Target, the cyanophage baseplate Pam3 plug gp18 domain-containing protein: MQAINLNPVPNQSIAFNVDGAYWQVHLFQSLAFVCADVTRNGVALVTGVRCFVGQPLIPYSYLSEPNFGNFVFDNEVDWRNFGTSCNLFYLEKKETEQFELLRLNGGASTV

Starting binder, a nanobody numbered sequentially along its chain: QVQLVESGGGLVQPGRSLRLSCAASGYDFDLLVLAWYRQAPGKQRELVASIFSDGSPYYADSVKGRFTISRDNGKNTVYLQMNSLKPEDTAVYYCNVFAFGYWGQGTQVTVSS

Folding the sequences together gives this model.
Amino acid sequence: MQAINLNPVPNQSIAFNVDGAYWQVHLFQSLAFVCADVTRNGVALVTGVRCFVGQPLIPYSYLSEPNFGNFVFDNEVDWRNFGTSCNLFYLEKKETEQFELLRLNGGASTV
Amino acid sequence: QVQLVESGGGLVQPGRSLRLSCAASGYDFDLLVLAWYRQAPGKQRELVASIFSDGSPYYADSVKGRFTISRDNGKNTVYLQMNSLKPEDTAVYYCNVFAFGYWGQGTQVTVSS
């Protein structure tokens, strides 16, 4: 997995290459939540998804078998803590699959 | 459901080594994605290392080449081998499931001459 460099600001757009693709992530505060827009190789995958700790940003429901990974926040999502206690990680496909198995089997469901 | 117990902290001199242990129970250890975090005085908690169920590791840049995370599935235990310790490594170290919001008491590591 790879850490994504964030600034502690309420609105930012970042672009980077990871896992053989060009990604664009827009993080913005909307009322009580940080929301995200995620684009891969010019294709919007999600728009305005609410960000929560341990919840992958890209919903799997529309993709039967994606060949790419996902993004996960490692702590409670607060833009004031970006780059310190709140960090965004890109998980490769196999890492995402292992993490999703953990979530589905209740290892994290009681949090 | 998951129970995590950290151990192995202590006071050590700079340049020495320490090994932290994290024993897990209450869930299938083979499915856990485990991580070590640390919090230094007056600083925010930070991710130090993580290990996926297949043994794939991640390391923060500040500890790369000095720290090694490993797992023993036969003992339901994750280890953090900390070599070449520096005063900057002084912190409370926490074992947790990666990206979970629960925090135990941790184990204190103090690096001081």

The target's site combines a helical stretch (Lys94, Glu95, Gln98, Phe99, Leu102, Asn105), strand residues Phe89 and Leu91, and loop residues Met1, Asp74 and Ser85. All structures and binding effects here are computed, and none has been tested experimentally. Each step makes replacements in the incumbent, the best binder so far, and is compared with it.

Step 1. Does p.Leu31Ile/p.Ser50Phe make the binder bind better? Leu31 in CDR1 grazes target Gln98, Leu102 and Asn105, while Ser50 in CDR2 brushes target Met1.

Result: No, predicted binding stays about the same, and the incumbent stands. Ile31 rests on target Asn105 and Phe50 on target Met1 and Phe89. Binder Phe98 loses its hold on that methionine, so contacts may simply be traded.

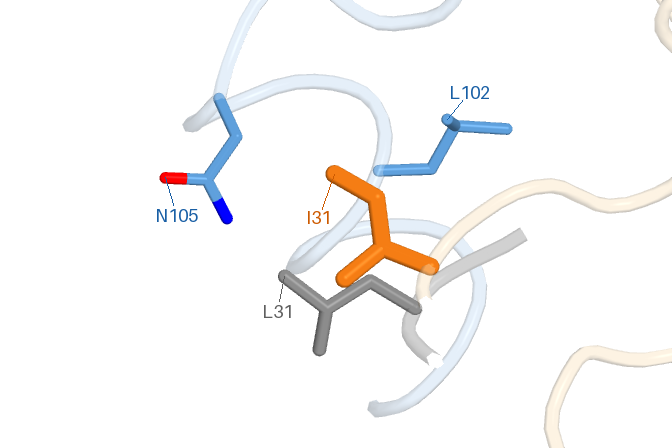
Replacement p.Leu31Ile beside target Leu102 and Asn105, with the old side chain gray, the new one orange and target residues blue. Dashes in these pictures mark polar contacts in a single prediction; some don't hold up in repeat predictions, and the text doesn't count them.

Step 2. What consequence does p.Ser56Tyr/p.Tyr58Met have for binding? In CDR2, Ser56 has no lasting contact, and Tyr58 lies against target Met1 and Phe89.

Result: Predicted binding becomes weaker, and both are dropped. The complex cannot be modelled with confidence. Losing the ring at 58 may matter, but the added bulk at 56 could also contribute.

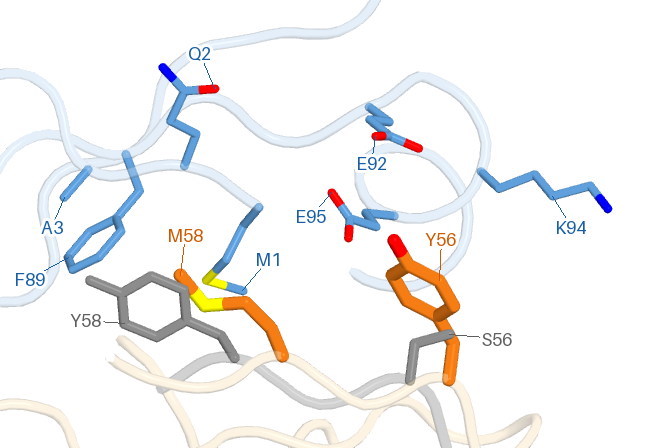
Replacements p.Ser56Tyr/p.Tyr58Met with target Met1, Phe89, Lys94 and Glu95.

Step 3. How is binding affected by p.Tyr27Asn/p.Asp54Asn? Tyr27 in CDR1 covers target Leu102, Asn105 and Gly107. Asp54 in CDR2 forms a salt bridge with target Lys94 and a hydrogen bond with Gln98.

Result: Hardly at all, as modelled, so the incumbent remains. Neither asparagine holds a contact. The binder shifts, its Leu32 reaching target Leu102 and its Tyr37 hydrogen bonding to target Asp74, which may offset the losses.

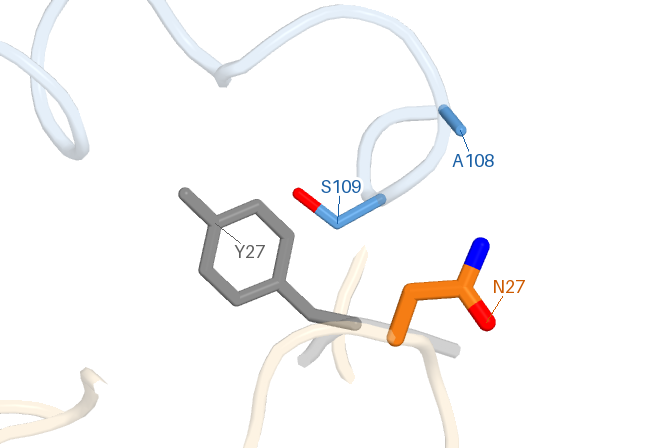
Replacement p.Tyr27Asn near target Ala108 and Ser109, with the old binder laid onto the new pose.

Step 4. Does p.Tyr58Gly improve complementarity at the interface? The binder's tyrosine leans on target Met1 and Phe89.

Result: No, predicted binding worsens, and the tyrosine stays. No reliable arrangement emerges. Glycine removes the whole side chain and loosens the backbone, suggesting that the ring helps seat CDR2 on this hydrophobic patch.

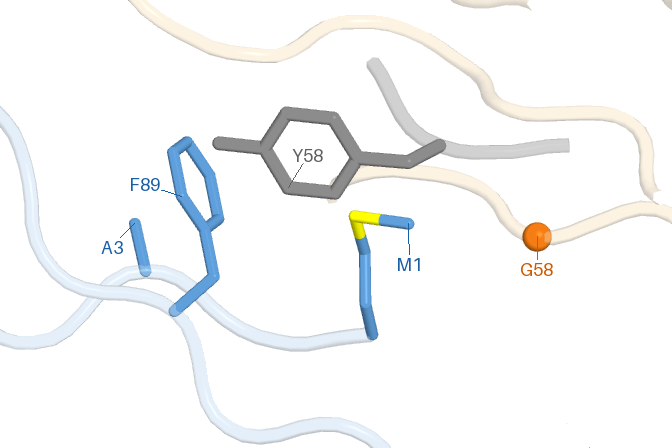
Replacement p.Tyr58Gly with target Met1, Ala3 and Phe89.

Step 5. Would p.Ser56Ala disrupt binding? This CDR2 serine makes no steady contact with the target.

Result: No, modelled binding looks undisturbed, and the incumbent is retained. Alanine makes no contact either, so the serine's hydroxyl appears to contribute little.

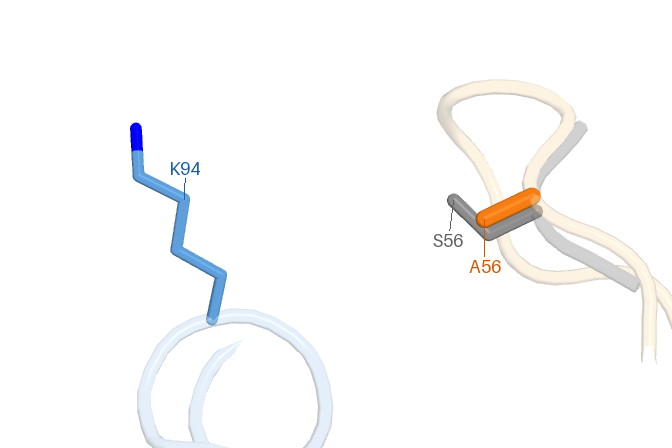
Replacement p.Ser56Ala near target Lys94.

Step 6. Is p.Val33Phe/p.Tyr102Arg worth synthesizing for tighter binding? Val33 in CDR1 touches target Leu102, while Tyr102 in CDR3 has no regular partner.

Result: Yes, likely so: predicted binding is much stronger, and this becomes the incumbent. Phe33 reaches target Met1, Arg102 just grazes target Ala108, and binder Arg45 gains a backbone hydrogen bond to target Asn75. The larger ring plausibly fills hydrophobic space that valine cannot, although the paired replacements share the credit.

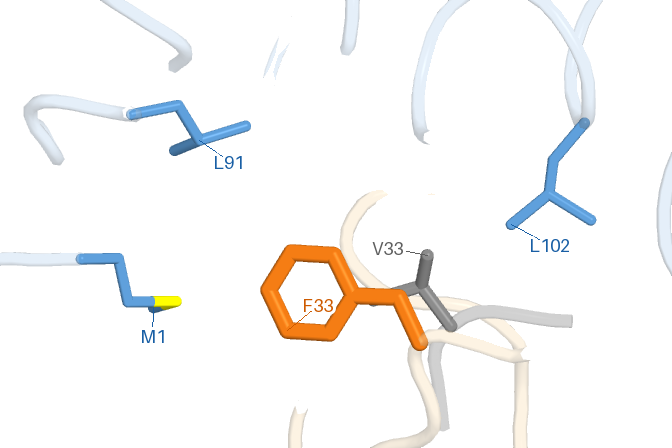
Replacement p.Val33Phe with target Met1, Leu91 and Leu102.

Step 7. Does p.Asn96Met/p.Phe100Asp make the binder bind better? In CDR3, Asn96 has no stable contact, and Phe100 sits against target Leu102, Arg103 and Gly107.

Result: No, it is predicted to bind far worse and is discarded. Met96 only skims target Asp74, Asp100 engages nothing, and binder Val97 loses target Leu102. A short, charged side chain is probably poor cover for that leucine, though the methionine may add to the cost.

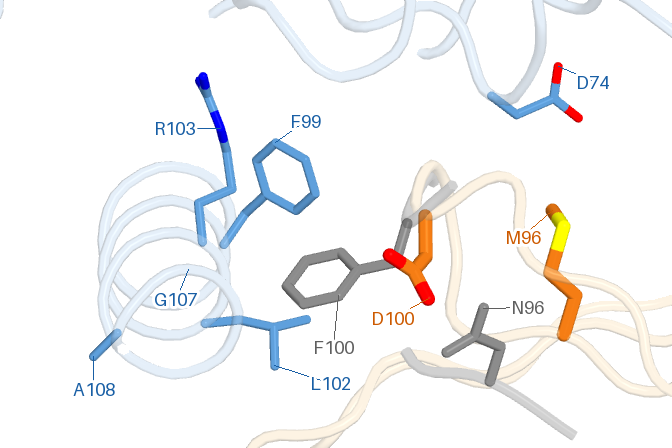
Replacements p.Asn96Met/p.Phe100Asp with target Asp74, Leu102, Arg103 and Gly107.

Step 8. What consequence does p.Phe98Tyr have for binding? Phe98 in CDR3 nestles among target Met1, Asp74, Phe89 and Phe99.

Result: Predicted binding becomes much weaker, so phenylalanine stays. The binder finds no convincing placement. Only a hydroxyl is added, which suggests that this largely nonpolar pocket lacks either room or a hydrogen-bonding partner for it.

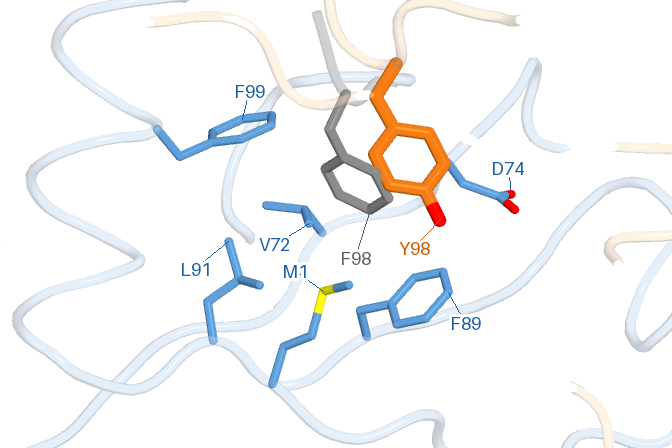
Replacement p.Phe98Tyr among target Met1, Val72, Asp74, Phe89, Leu91 and Phe99.

Step 9. How is binding affected by p.Phe52Thr/p.Arg102Gln? Phe52 in CDR2 lies on target Glu95 and Gln98, and Arg102 in CDR3 lightly touches target Ala108.

Result: Positively, by prediction, and the pair enters the incumbent. Thr52 meets target Met1 and Glu95, while Gln102 has no steady contact. The binder repositions, bringing its Phe33 onto target Gln98 and letting its Tyr27 hydrogen bond to the backbone of target Leu102. A smaller residue at 52 may let CDR1 settle against the helix, but neither replacement is tested alone.

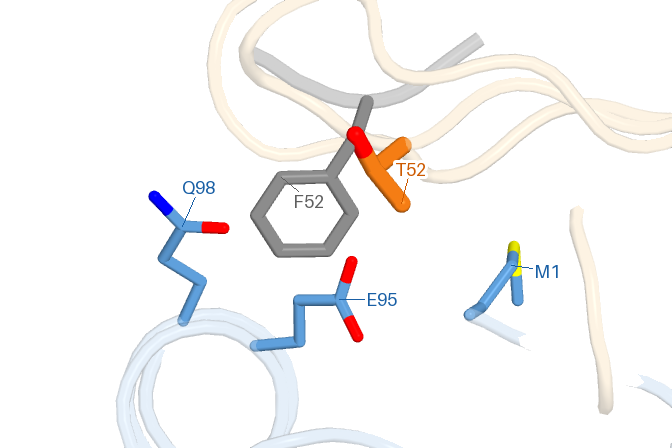
Replacement p.Phe52Thr with target Met1, Glu95 and Gln98.

Step 10. Does p.Leu31Val/p.Phe98Asn improve complementarity? Binder Leu31 now rests on target Asn105, and Phe98 still fills the pocket of target Met1, Asp74, Phe89 and Phe99.

Result: No, predicted binding worsens sharply, and neither is kept. The model gives no trustworthy complex. A small polar amide in the pocket is the likelier cause, since position 98 is sensitive even to tyrosine, but valine's share is unknown.

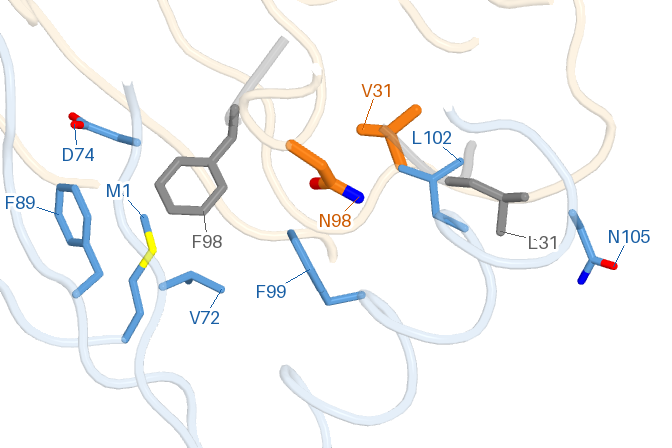
Replacements p.Leu31Val/p.Phe98Asn with target Met1, Phe89, Phe99, Leu102 and Asn105.

Step 11. Would p.Thr52Tyr/p.Ala99Ile disrupt binding? Binder Thr52 touches target Met1 and Glu95. Ala99 in CDR3 lies against target Asp74 and Phe99, its backbone hydrogen bonded to that of Asp74.

Result: Yes, modelled binding is severely disrupted, and the incumbent holds. The binder's position becomes uncertain. Both replacements add bulk, and a branched side chain could crowd the close backbone pairing at 99.

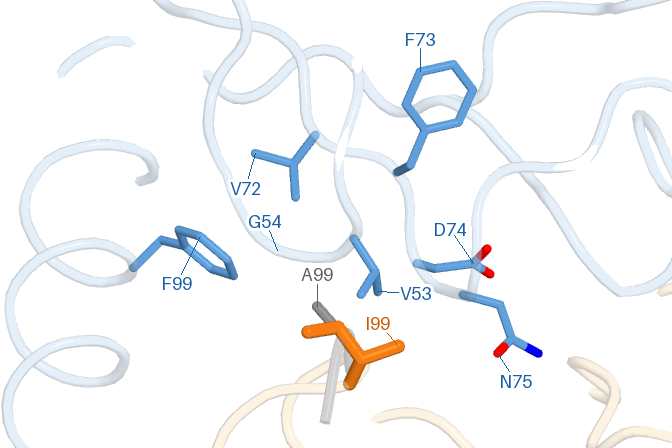
Replacement p.Ala99Ile with target Val72, Phe73, Asp74 and Phe99.

Step 12. Is p.Leu31Arg/p.Phe100His worth synthesizing for tighter binding? Binder Leu31 contacts target Asn105, and Phe100 covers target Leu102, Gly107 and Ala108.

Result: Probably not; predicted binding looks unchanged, and the pair is set aside. Both new side chains only brush target Leu102, with Arg31 also grazing Asn105. Binder Tyr27 lets go of that leucine while Leu32 takes it up, so this edge seems able to exchange contacts.

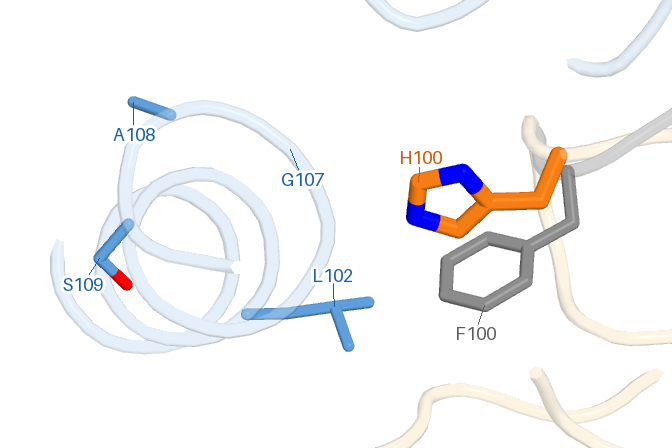
Replacement p.Phe100His with target Leu102, Gly107, Ala108 and Ser109.

Step 13. Does p.Phe98Glu make the binder bind better? The binder's ring sits between target Met1, Asp74, Phe89 and Phe99.

Result: No, it is predicted to bind much worse and is rejected. Glu98 keeps only the contact with target Asp74, bringing two negative charges together, and binder Tyr27 loses target Leu102 and Asn105. Repulsion probably compounds the loss of hydrophobic packing.

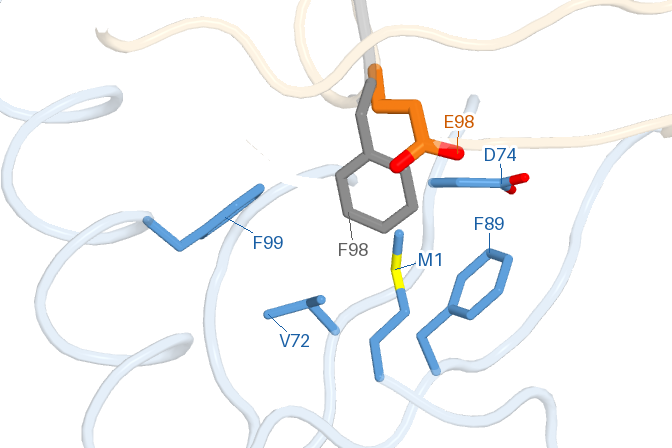
Replacement p.Phe98Glu with target Met1, Val72, Asp74, Phe89 and Phe99.

Step 14. What consequence does p.Phe33Leu/p.Ala99Leu have for binding? Binder Phe33 now spans target Met1, Glu95, Gln98 and Phe99. Ala99 touches target Phe99 and Asp74, pairing with the latter's backbone.

Result: Predicted binding becomes far weaker, and both are dropped. Leu33 retains only target Met1. Leu99 adds a contact with target Val72 but loses the backbone hydrogen bond. Too little side chain at 33, too much at 99, or both could explain this.

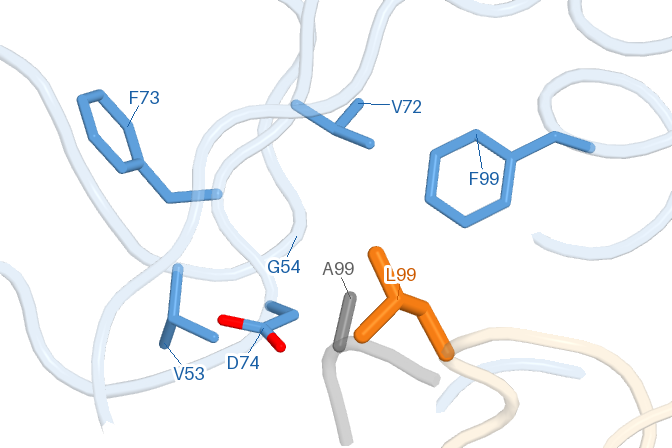
Replacement p.Ala99Leu with target Val53, Val72, Asp74 and Phe99.

Step 15. How is binding affected by p.Leu32Tyr/p.Gly101Ala? Leu32 in CDR1 skims target Leu102, and Gly101 in CDR3 skims target Asn75.

Result: Negatively, by prediction, so the incumbent stands. Tyr32 settles onto target Leu102 and Ala101 has no lasting contact. Binder Tyr27 loses its packing and hydrogen bond at that leucine, so the new ring may displace a more useful neighbor, though alanine could also strain CDR3.

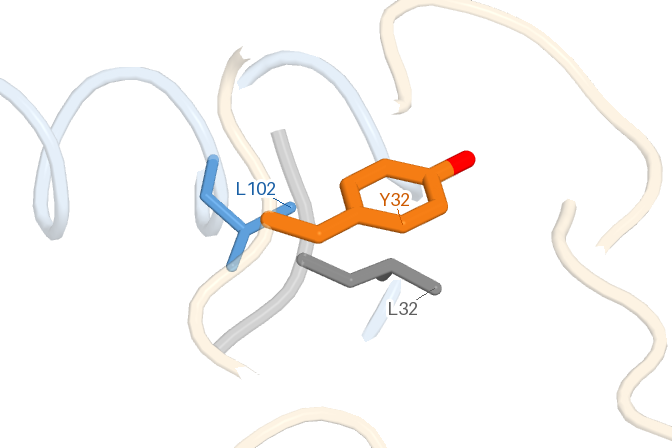
Replacement p.Leu32Tyr with target Leu102.

Step 16. Does p.Tyr58Gln improve complementarity? In this incumbent, binder Tyr58 rests on target Ala3 and Phe89.

Result: No, modelled binding worsens, and tyrosine is retained. Gln58 touches only target Gln2. As with methionine and glycine, the likely shortcoming is the lack of a broad, flat face to lay against target Phe89.

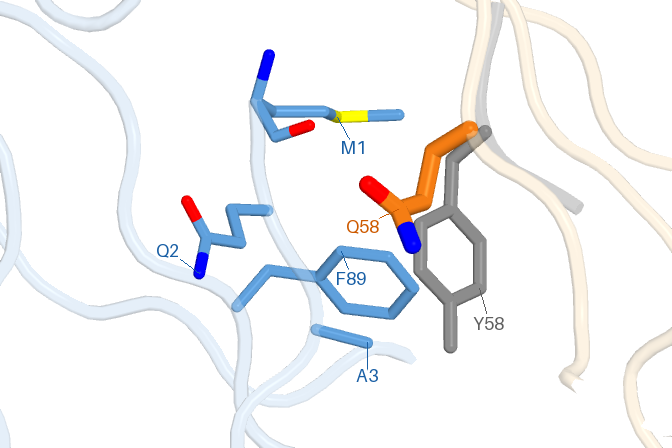
Replacement p.Tyr58Gln with target Met1, Gln2, Ala3 and Phe89.

Step 17. Would p.Ala99Gly disrupt binding? Binder Ala99 packs against target Asp74 and Phe99 and shares a backbone hydrogen bond with Asp74.

Result: No, it enhances predicted binding and joins the incumbent. Gly99 gives up the packing but keeps the hydrogen bond, and binder Tyr37 gains contacts with target Ser85 and Asn87. Removing the methyl probably eases a tight approach, consistent with the poor showing of the pairs containing isoleucine or leucine here.

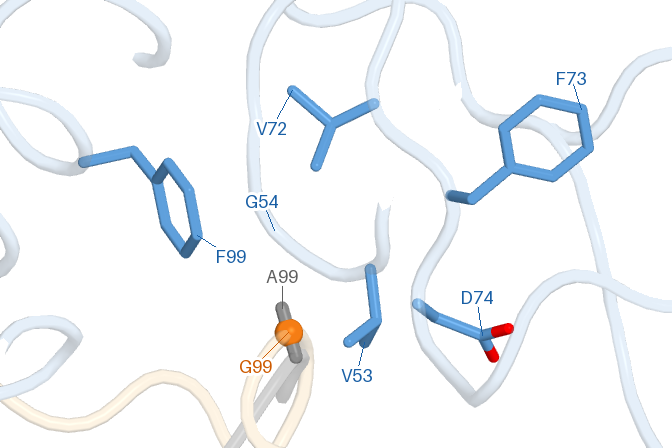
Replacement p.Ala99Gly with target Val72, Phe73, Asp74 and Phe99.

The best design overall carries p.Val33Phe/p.Phe52Thr/p.Ala99Gly/p.Tyr102Gln. It is predicted to bind far better than the starting nanobody, with a confidently modelled interface.

Final sequence: QVQLVESGGGLVQPGRSLRLSCAASGYDFDLLFLAWYRQAPGKQRELVASITSDGSPYYADSVKGRFTISRDNGKNTVYLQMNSLKPEDTAVYYCNVFGFGQWGQGTQVTVSS

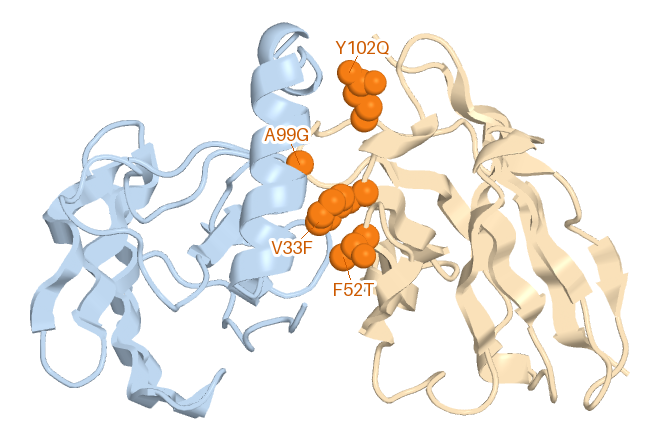
The whole final complex, with the target pale blue, the binder pale orange and side chains that differ from the start as orange spheres.

The predictions favor a binder that covers the target's hydrophobic patch around Met1, Phe89 and Phe99 with aromatic rings. Binder position 98 wants phenylalanine, with even tyrosine faring badly and negative charge especially ill suited beside target Asp74. Position 58 favors tyrosine against target Phe89. Phenylalanine at 33, which finally rests on target Leu91, Gln98 and Phe99, and compact threonine at 52 are also favored, although each arrives with a second replacement.

Beside that pocket, the predictions favor glycine at binder position 99, pairing backbone to backbone with target Asp74, and bulk there is best avoided. In the final model, binder Tyr37 supports this region through hydrogen bonds to target Asp74, Asn75 and Asn87.

The helical edge looks more forgiving. Binder Tyr27, Leu31 and Phe100 gather around target Leu102, and Asp54 pairs with target Lys94, yet each can be replaced in some combination with little predicted change. Even there, the models counsel against pairs that put aspartate at 100 or crowd Tyr27 away from the helix.